Scientist: Which surface of the target does this antibody Fv cover?

Colleague: It covers a helix and the following loop on a phosphopantetheine-binding protein from Methylosinus, where hydrophobic side chains sit beside glutamates. The structures are models, and every verdict on binding is a prediction drawn from them, never a measurement.

Scientist: The target sequence is: MADDPQEKAKLVEEIIEVIAAEGMVDRTKVTPDATIESLDLKSVDIVMILTALEEKFNVYIPMDGSLQDAKTVEALIGAIAEYVMKEREKQ

The starting Fv is: VH: QVQLQQSGPELVRPGASVKMSCKASGYTFTSYNMHWVKQRPGQALEWIGMIDPKSGGTTLNQKFRGKATLNVDKSSNTAYMQLSSLTSEDSAVYYCARQWGKHNYWGQGTTLTVSS VL: DIQMTQSPASLSASVGETVTITCRASENIGYRITWYQQKQGKSPQLLVYNILILREGVPSRFSGSGSGTQFSLKINSLQPEDFGGYFCQHASEYTATFGGGTKLEVK

Co-folded model of the target and the binder:
Amino acid sequence: MADDPQEKAKLVEEIIEVIAAEGMVDRTKVTPDATIESLDLKSVDIVMILTALEEKFNVYIPMDGSLQDAKTVEALIGAIAEYVMKEREKQ
Amino acid sequence: QVQLQQSGPELVRPGASVKMSCKASGYTFTSYNMHWVKQRPGQALEWIGMIDPKSGGTTLNQKFRGKATLNVDKSSNTAYMQLSSLTSEDSAVYYCARQWGKHNYWGQGTTLTVSS
Amino acid sequence: DIQMTQSPASLSASVGETVTITCRASENIGYRITWYQQKQGKSPQLLVYNILILREGVPSRFSGSGSGTQFSLKINSLQPEDFGGYFCQHASEYTATFGGGTKLEVK
Repeated sequence: MADDPQEKAKLVEEIIEVIAAEGMVDRTKVTPDATIESLDLKSVDIVMILTALEEKFNVYIPMDGSLQDAKTVEALIGAIAEYVMKEREKQ
Repeated sequence: QVQLQQSGPELVRPGASVKMSCKASGYTFTSYNMHWVKQRPGQALEWIGMIDPKSGGTTLNQKFRGKATLNVDKSSNTAYMQLSSLTSEDSAVYYCARQWGKHNYWGQGTTLTVSS
Repeated sequence: DIQMTQSPASLSASVGETVTITCRASENIGYRITWYQQKQGKSPQLLVYNILILREGVPSRFSGSGSGTQFSLKINSLQPEDFGGYFCQHASEYTATFGGGTKLEVK
């Protein structure tokens, strides 16, 4: 099974929507160069975002180095999207 | 809704084996891991291990390797745990549990008494 | 393997007091910590998951907090029904570990 670029793009958009909703952030400010700090996201917001993503996609999102080390929103989204797509391949 | 119905209490002698069951209903059995937990009277919860009902793959707490064996029967939506070489230290309540985020369901417990 | 150290093992308090129970993980566990209440003779019941999210129906006087290796469950203005056992748990996709438990008793 090959990766679907349209599936990844749709998934990224869904993740951005969750970040904006759970982080109470203007969706237009969720840009590739935004940071957790520039969006004023606290650790509580990150937990809420991750929990919402797990429920939305029905996947377990592990707390690993790529998620712990993400400093930009783009890096966080990328790590989550890759994990969700990998979990879908197992099904 | 979601229910985990465990088998009844067991009274066994030291050195024997026992097999207890956990019948699941109200959800797709193969979609969620099943966990087993031990609790001796007045003591902490101990995680024994888990089984993935889809593959039959297991992970056991090292303390219970050689003591506990986990299995499933997909056709009856039932998880099983066998405990071998029983001693008085095995006297406890044993729970099965389905744990995934907010979806956290426990059986009522099976009491095992190992008595000479 | 990850170890969860829960404290205190027992705690006496009066109705109306505020209490805090803590769990320390032997390594950074991220956000995968769960708190249970257990009444005598009953199965554990979920209170809080993912550090701070209350299960539906849990009163707002319960709150969870923490990060990394240090986590707490706080109960504001204790009610008579709050006395009993409390346990923390860390779980990954394939493993789980419980804290040693806290018995909360009426003073």

Colleague: Numbering runs sequentially along each chain. H: and L: mark the binder's heavy and light chains, and unprefixed residues are the target's.

Scientist: What does L:S92->Y do in CDR-L3?

Colleague: It is predicted to be harmful. Serine only grazes Y60, while tyrosine packs against Y60 and P62, and L:Y49 picks up T51. The added contacts don't explain the loss.

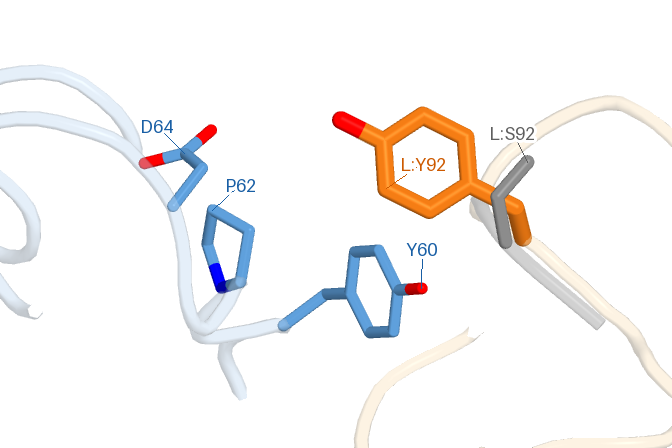
L:S92->Y near Y60, P62 and D64, with the old side chain gray, the new one orange and target residues blue. Dashes in these pictures mark polar contacts in a single prediction; the discussion ignores those that don't recur across predictions.

Scientist: And H:W100->R with L:L52->S?

Colleague: That mutant ranks lower. In CDR-H3, tryptophan lies against E54, N58 and V59; arginine keeps V59 and hydrogen-bonds to the N58 backbone. In CDR-L2, serine nearly loses leucine's contact with V44. Reduced packing at either site could be responsible.

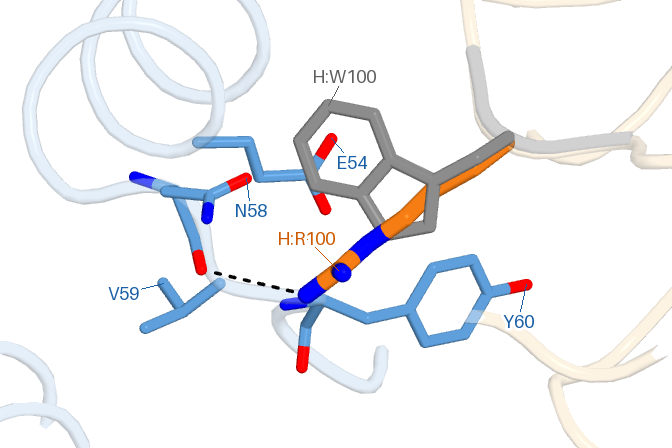
H:W100->R beside E54, N58, V59 and Y60.

Scientist: How about L:S92->F?

Colleague: It is a far poorer predicted binder. The model can't place it reliably, so there are no contacts to interpret. Taken with tyrosine, it suggests that rings fit badly here.

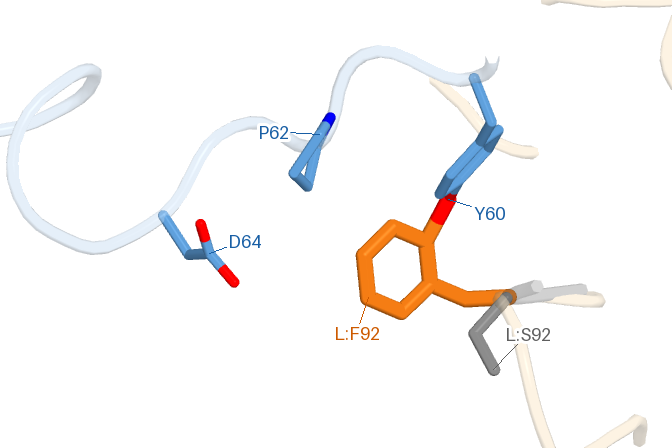
L:S92->F near Y60, P62 and D64.

Scientist: What about its neighbor, L:A91->V?

Colleague: The calculation strongly disfavors it. Alanine just brushes Y60, and valine yields no trustworthy pose. A branched side chain may crowd the loop, but that is a guess.

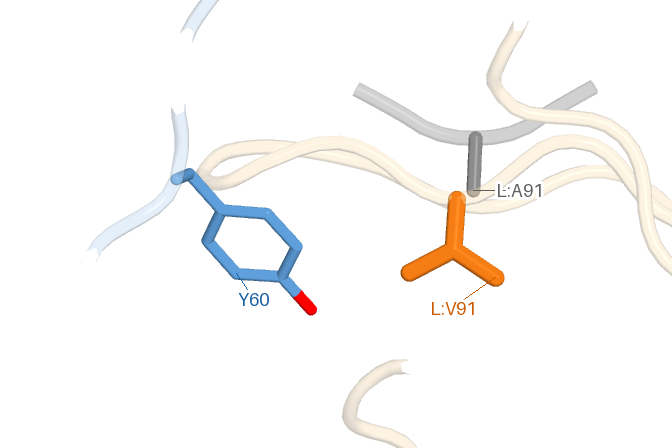
L:A91->V with Y60.

Scientist: Suppose we combine H:W100->K and L:L52->Y?

Colleague: The pair is expected to enhance affinity and becomes the incumbent, our best so far. Lysine trades tryptophan's packing for a hydrogen bond to N58, and tyrosine reaches V47 as well as V44, though L:Y31 loses its bond to the I61 backbone. Broader cover of the valines may help, but neither swap is isolated.

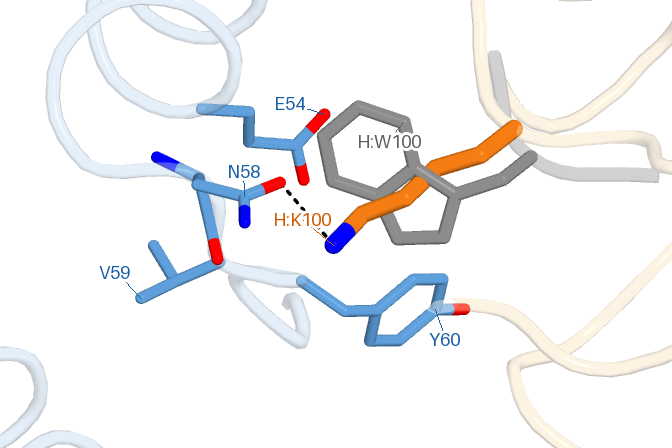
H:W100->K beside E54, N58, V59 and Y60.

Scientist: What happens with L:R32->K in CDR-L1?

Colleague: It ranks higher and is carried forward. Lysine keeps the E54 salt bridge and Y60 packing, giving up arginine's hydrogen bonds to Y60 and the I61 backbone. Meanwhile L:Y31 regains its I61 bond, H:K100 packs against V59, and H:K102 forms a salt bridge with E55. The benefit may come from those neighbors.

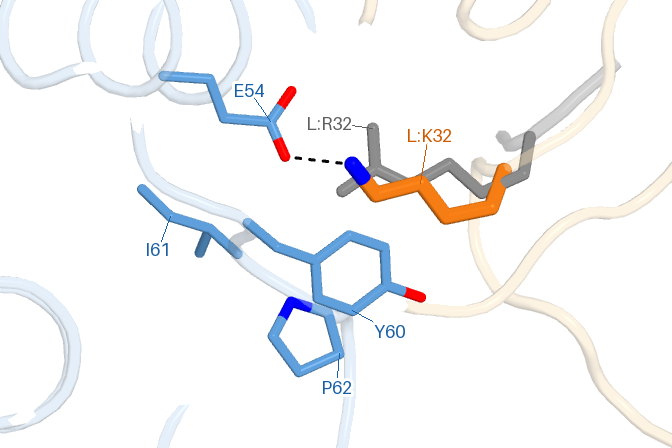
L:R32->K with E54, Y60, I61 and P62.

Scientist: And L:G30->D, L:Y31->A, L:Y49->E and L:A91->P together?

Colleague: They are expected to reduce affinity sharply. Aspartate extends glycine's faint M63 contact into packing on M63 and D64, and proline, like alanine, hardly meets Y60. Removing the L:Y31 ring forfeits L50 and the hydrogen bonds to E54 and I61. At framework position L:49, T51 packing gives way to a negative charge near E54. Lost packing and repulsion are plausible causes, though the blame can't be divided.

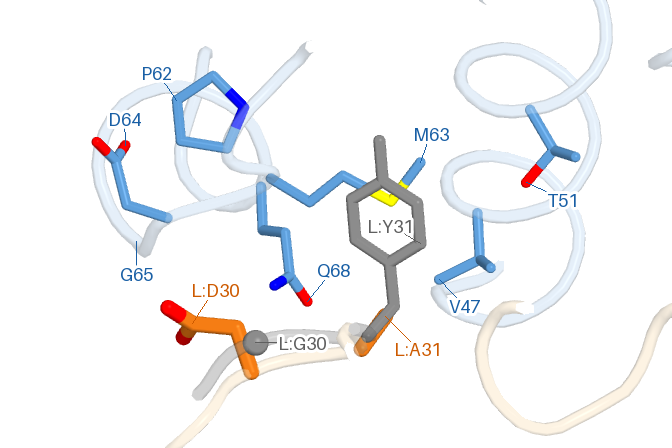
L:Y31->A and L:G30->D near V47, T51, M63 and D64.

Scientist: What does L:G30->F do alone?

Colleague: This mutant is a poorer predicted binder than the incumbent. The ring packs against M63 and Q68, well beyond glycine's reach. Hydrogen bonds also shift: H:K100 loses N58 and L:Y94 loses K90, while H:Y32 gains N58 and L:K32 gains the I61 backbone. That exchange doesn't clearly explain the drop.

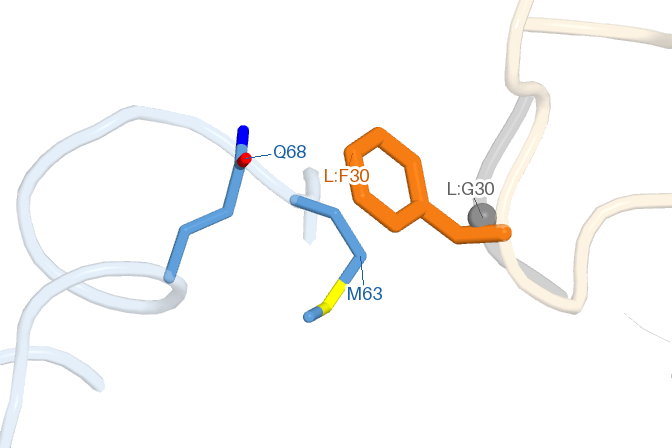
L:G30->F with M63 and Q68.

Scientist: And L:G30->F alongside H:G101->N, L:Y31->F and L:K32->R?

Colleague: The calculation favors this set, making it the incumbent. Asparagine hydrogen-bonds to E54, where glycine had no steady contact. L:F30 again covers M63 and Q68. L:F31 keeps V47, L50 and M63 but lacks tyrosine's hydrogen bonds, while arginine restores its bonds to Y60 and the I61 backbone. H:K100 also bonds to the V59 backbone, although contacts with K90 and L:Y49's packing on T51 disappear.

Scientist: But didn't L:F30 and L:R32 each rank below the alternative earlier?

Colleague: Yes, so context seems to matter. Asparagine and arginine may take over the polar work of the lost tyrosine hydroxyl, but no single swap can claim the gain.

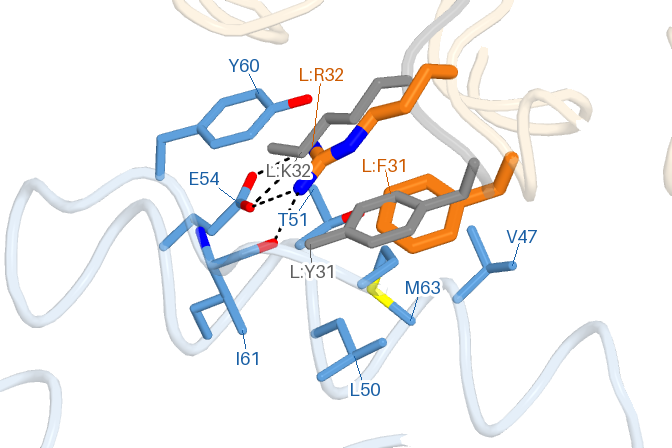
L:Y31->F and L:K32->R among V47, L50, E54, Y60, I61 and M63.

Scientist: How does L:F31->P fare?

Colleague: It is predicted to be very harmful. Phenylalanine rests on V47, L50 and M63, whereas proline makes no lasting contact. L:F30 shifts from Q68 to V47, and H:K100 loses the V59 backbone. Proline probably leaves the hydrophobic patch poorly filled and may distort the loop.

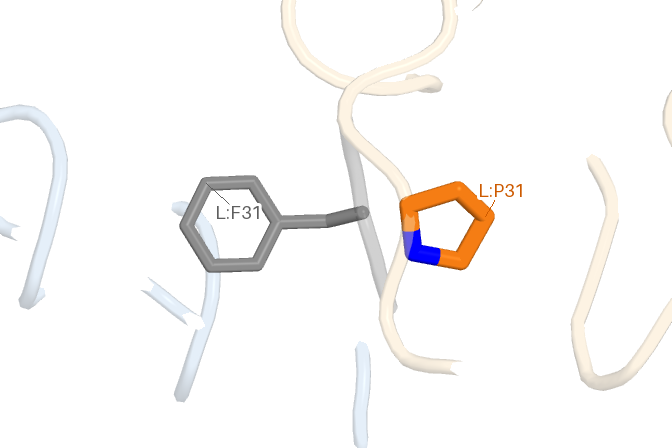
L:F31->P, with the earlier binder superimposed on the new pose and no target residue drawn.

Scientist: What about H:K102->R in CDR-H3?

Colleague: The swap is predicted to be harmless, with no gain, so lysine stays. Both form a salt bridge with E55, suggesting that either positive side chain serves.

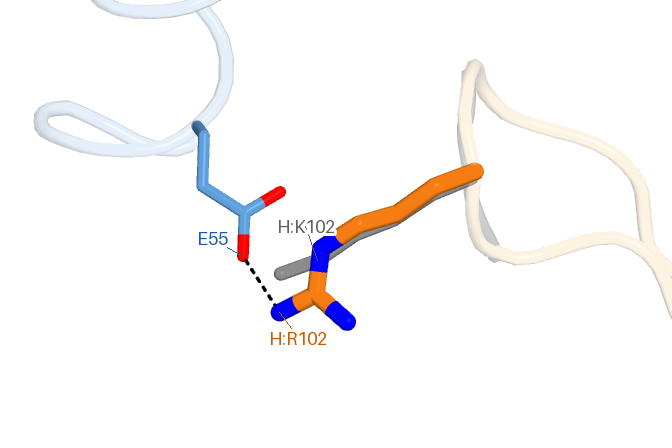
H:K102->R with E55.

Scientist: And H:G57->D with L:E93->K?

Colleague: The mutant ranks about level and isn't kept. Neither residue at H:57 in CDR-H2 engages the target. At L:93, lysine retains the Y60 packing and turns repulsion from E87 into a salt bridge, but it sits near K90. Those effects may cancel.

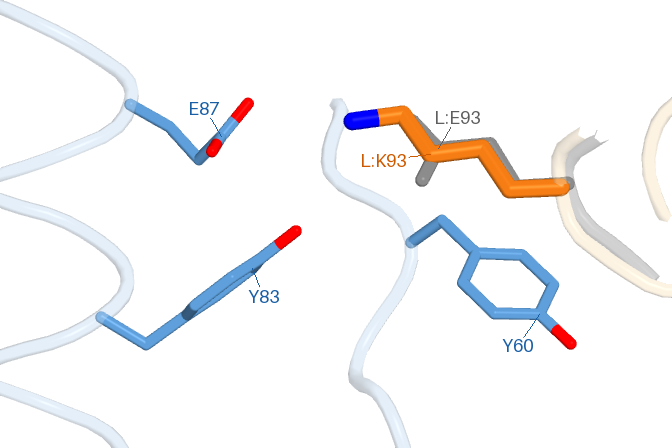
L:E93->K near Y60, Y83 and E87.

Scientist: Then L:E93->L?

Colleague: Expected affinity is essentially unchanged, and glutamate remains. Leucine also packs against Y60, without the unfavorable charge near E87. Charge appears to matter little at this position.

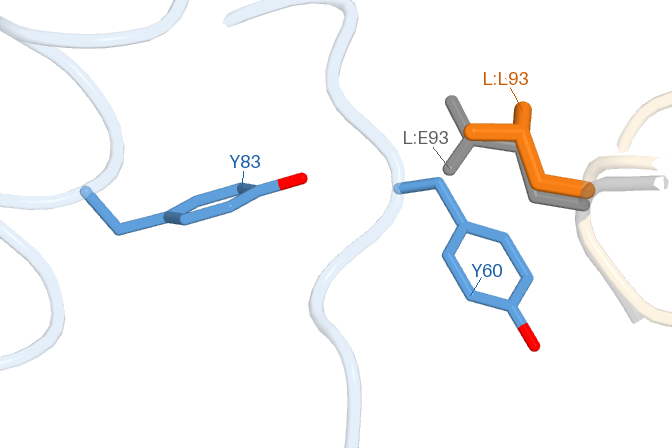
L:E93->L with Y60 and Y83.

Scientist: What of H:K100->R, L:R32->L, L:I53->T and L:S92->G?

Colleague: That mutant ranks far lower, and its placement is too uncertain to give contacts. The swaps replace the lysine bonding to N58 and V59, the arginine paired with E54, the isoleucine lying on M48 and T51, and the serine skimming Y60. Leucine can't form a salt bridge, but any of these swaps could contribute.

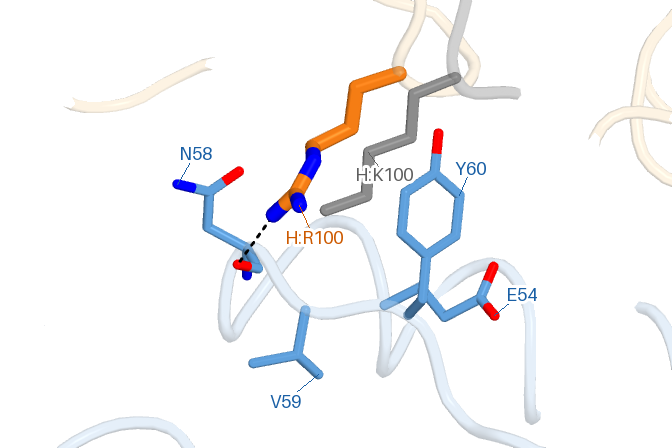
H:K100->R beside E54, N58, V59 and Y60.

Scientist: And L:S92->M?

Colleague: It is predicted to be neutral, so serine stays. Methionine likewise makes only glancing contact with Y60. Its flexibility may let it fit where the rigid rings fare poorly.

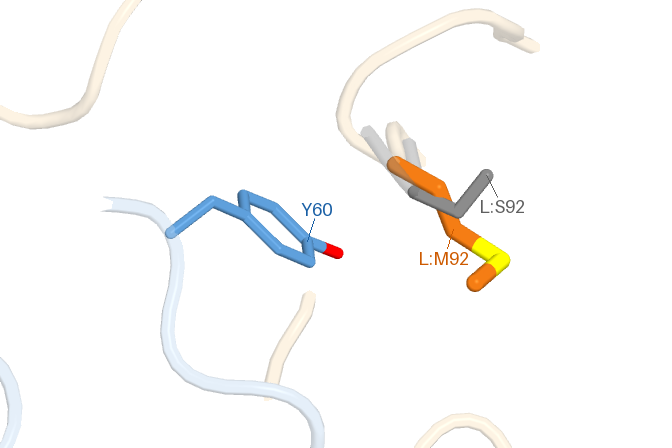
L:S92->M with Y60.

Scientist: Which design comes out best?

Colleague: The incumbent, a far better predicted binder than the start, with a confidently modeled interface. It carries H:W100->K, H:G101->N, L:G30->F, L:Y31->F and L:L52->Y, with L:R32 restored.

Its sequence is: VH: QVQLQQSGPELVRPGASVKMSCKASGYTFTSYNMHWVKQRPGQALEWIGMIDPKSGGTTLNQKFRGKATLNVDKSSNTAYMQLSSLTSEDSAVYYCARQKNKHNYWGQGTTLTVSS VL: DIQMTQSPASLSASVGETVTITCRASENIFFRITWYQQKQGKSPQLLVYNIYILREGVPSRFSGSGSGTQFSLKINSLQPEDFGGYFCQHASEYTATFGGGTKLEVK

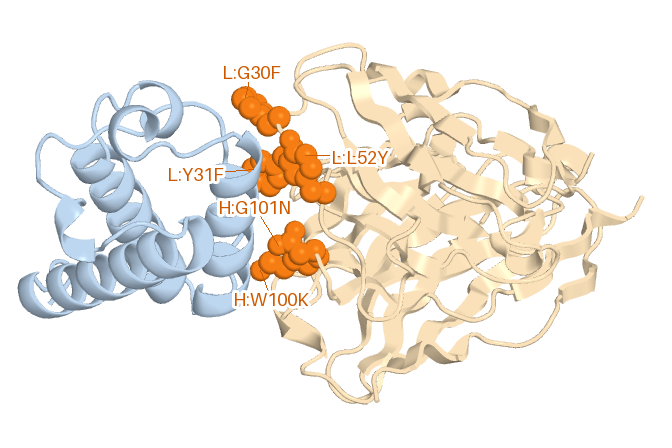
The final complex, with the target pale blue, the binder pale orange and side chains that differ from the start as orange spheres.

Scientist: So what does this target want from a binder?

Colleague: The predictions favor hydrophobic cover beside positive and polar partners for the glutamates. An aromatic ring at L:31 covers V47, L50 and M63, with L:Y52 on V44 and V47, and L:I53 on M48 and T51. L:F30 is favored only with its accompanying swaps.

On the polar side, the favored designs pair E54 with a positive residue at L:32, supported by H:N101, and E55 with lysine or arginine at H:102, supported by H:H103. H:K100 hydrogen-bonds to N58 and V59, and L:N50 to T51. L:93 tolerates varied side chains against Y60.

The calculations argue against proline at L:31, valine at L:91 and aromatic rings at L:92. Less certainly, since these swaps came in groups, they disfavor shrinking the hydrophobic side chains, removing the charge at L:32 or placing an acid near E54.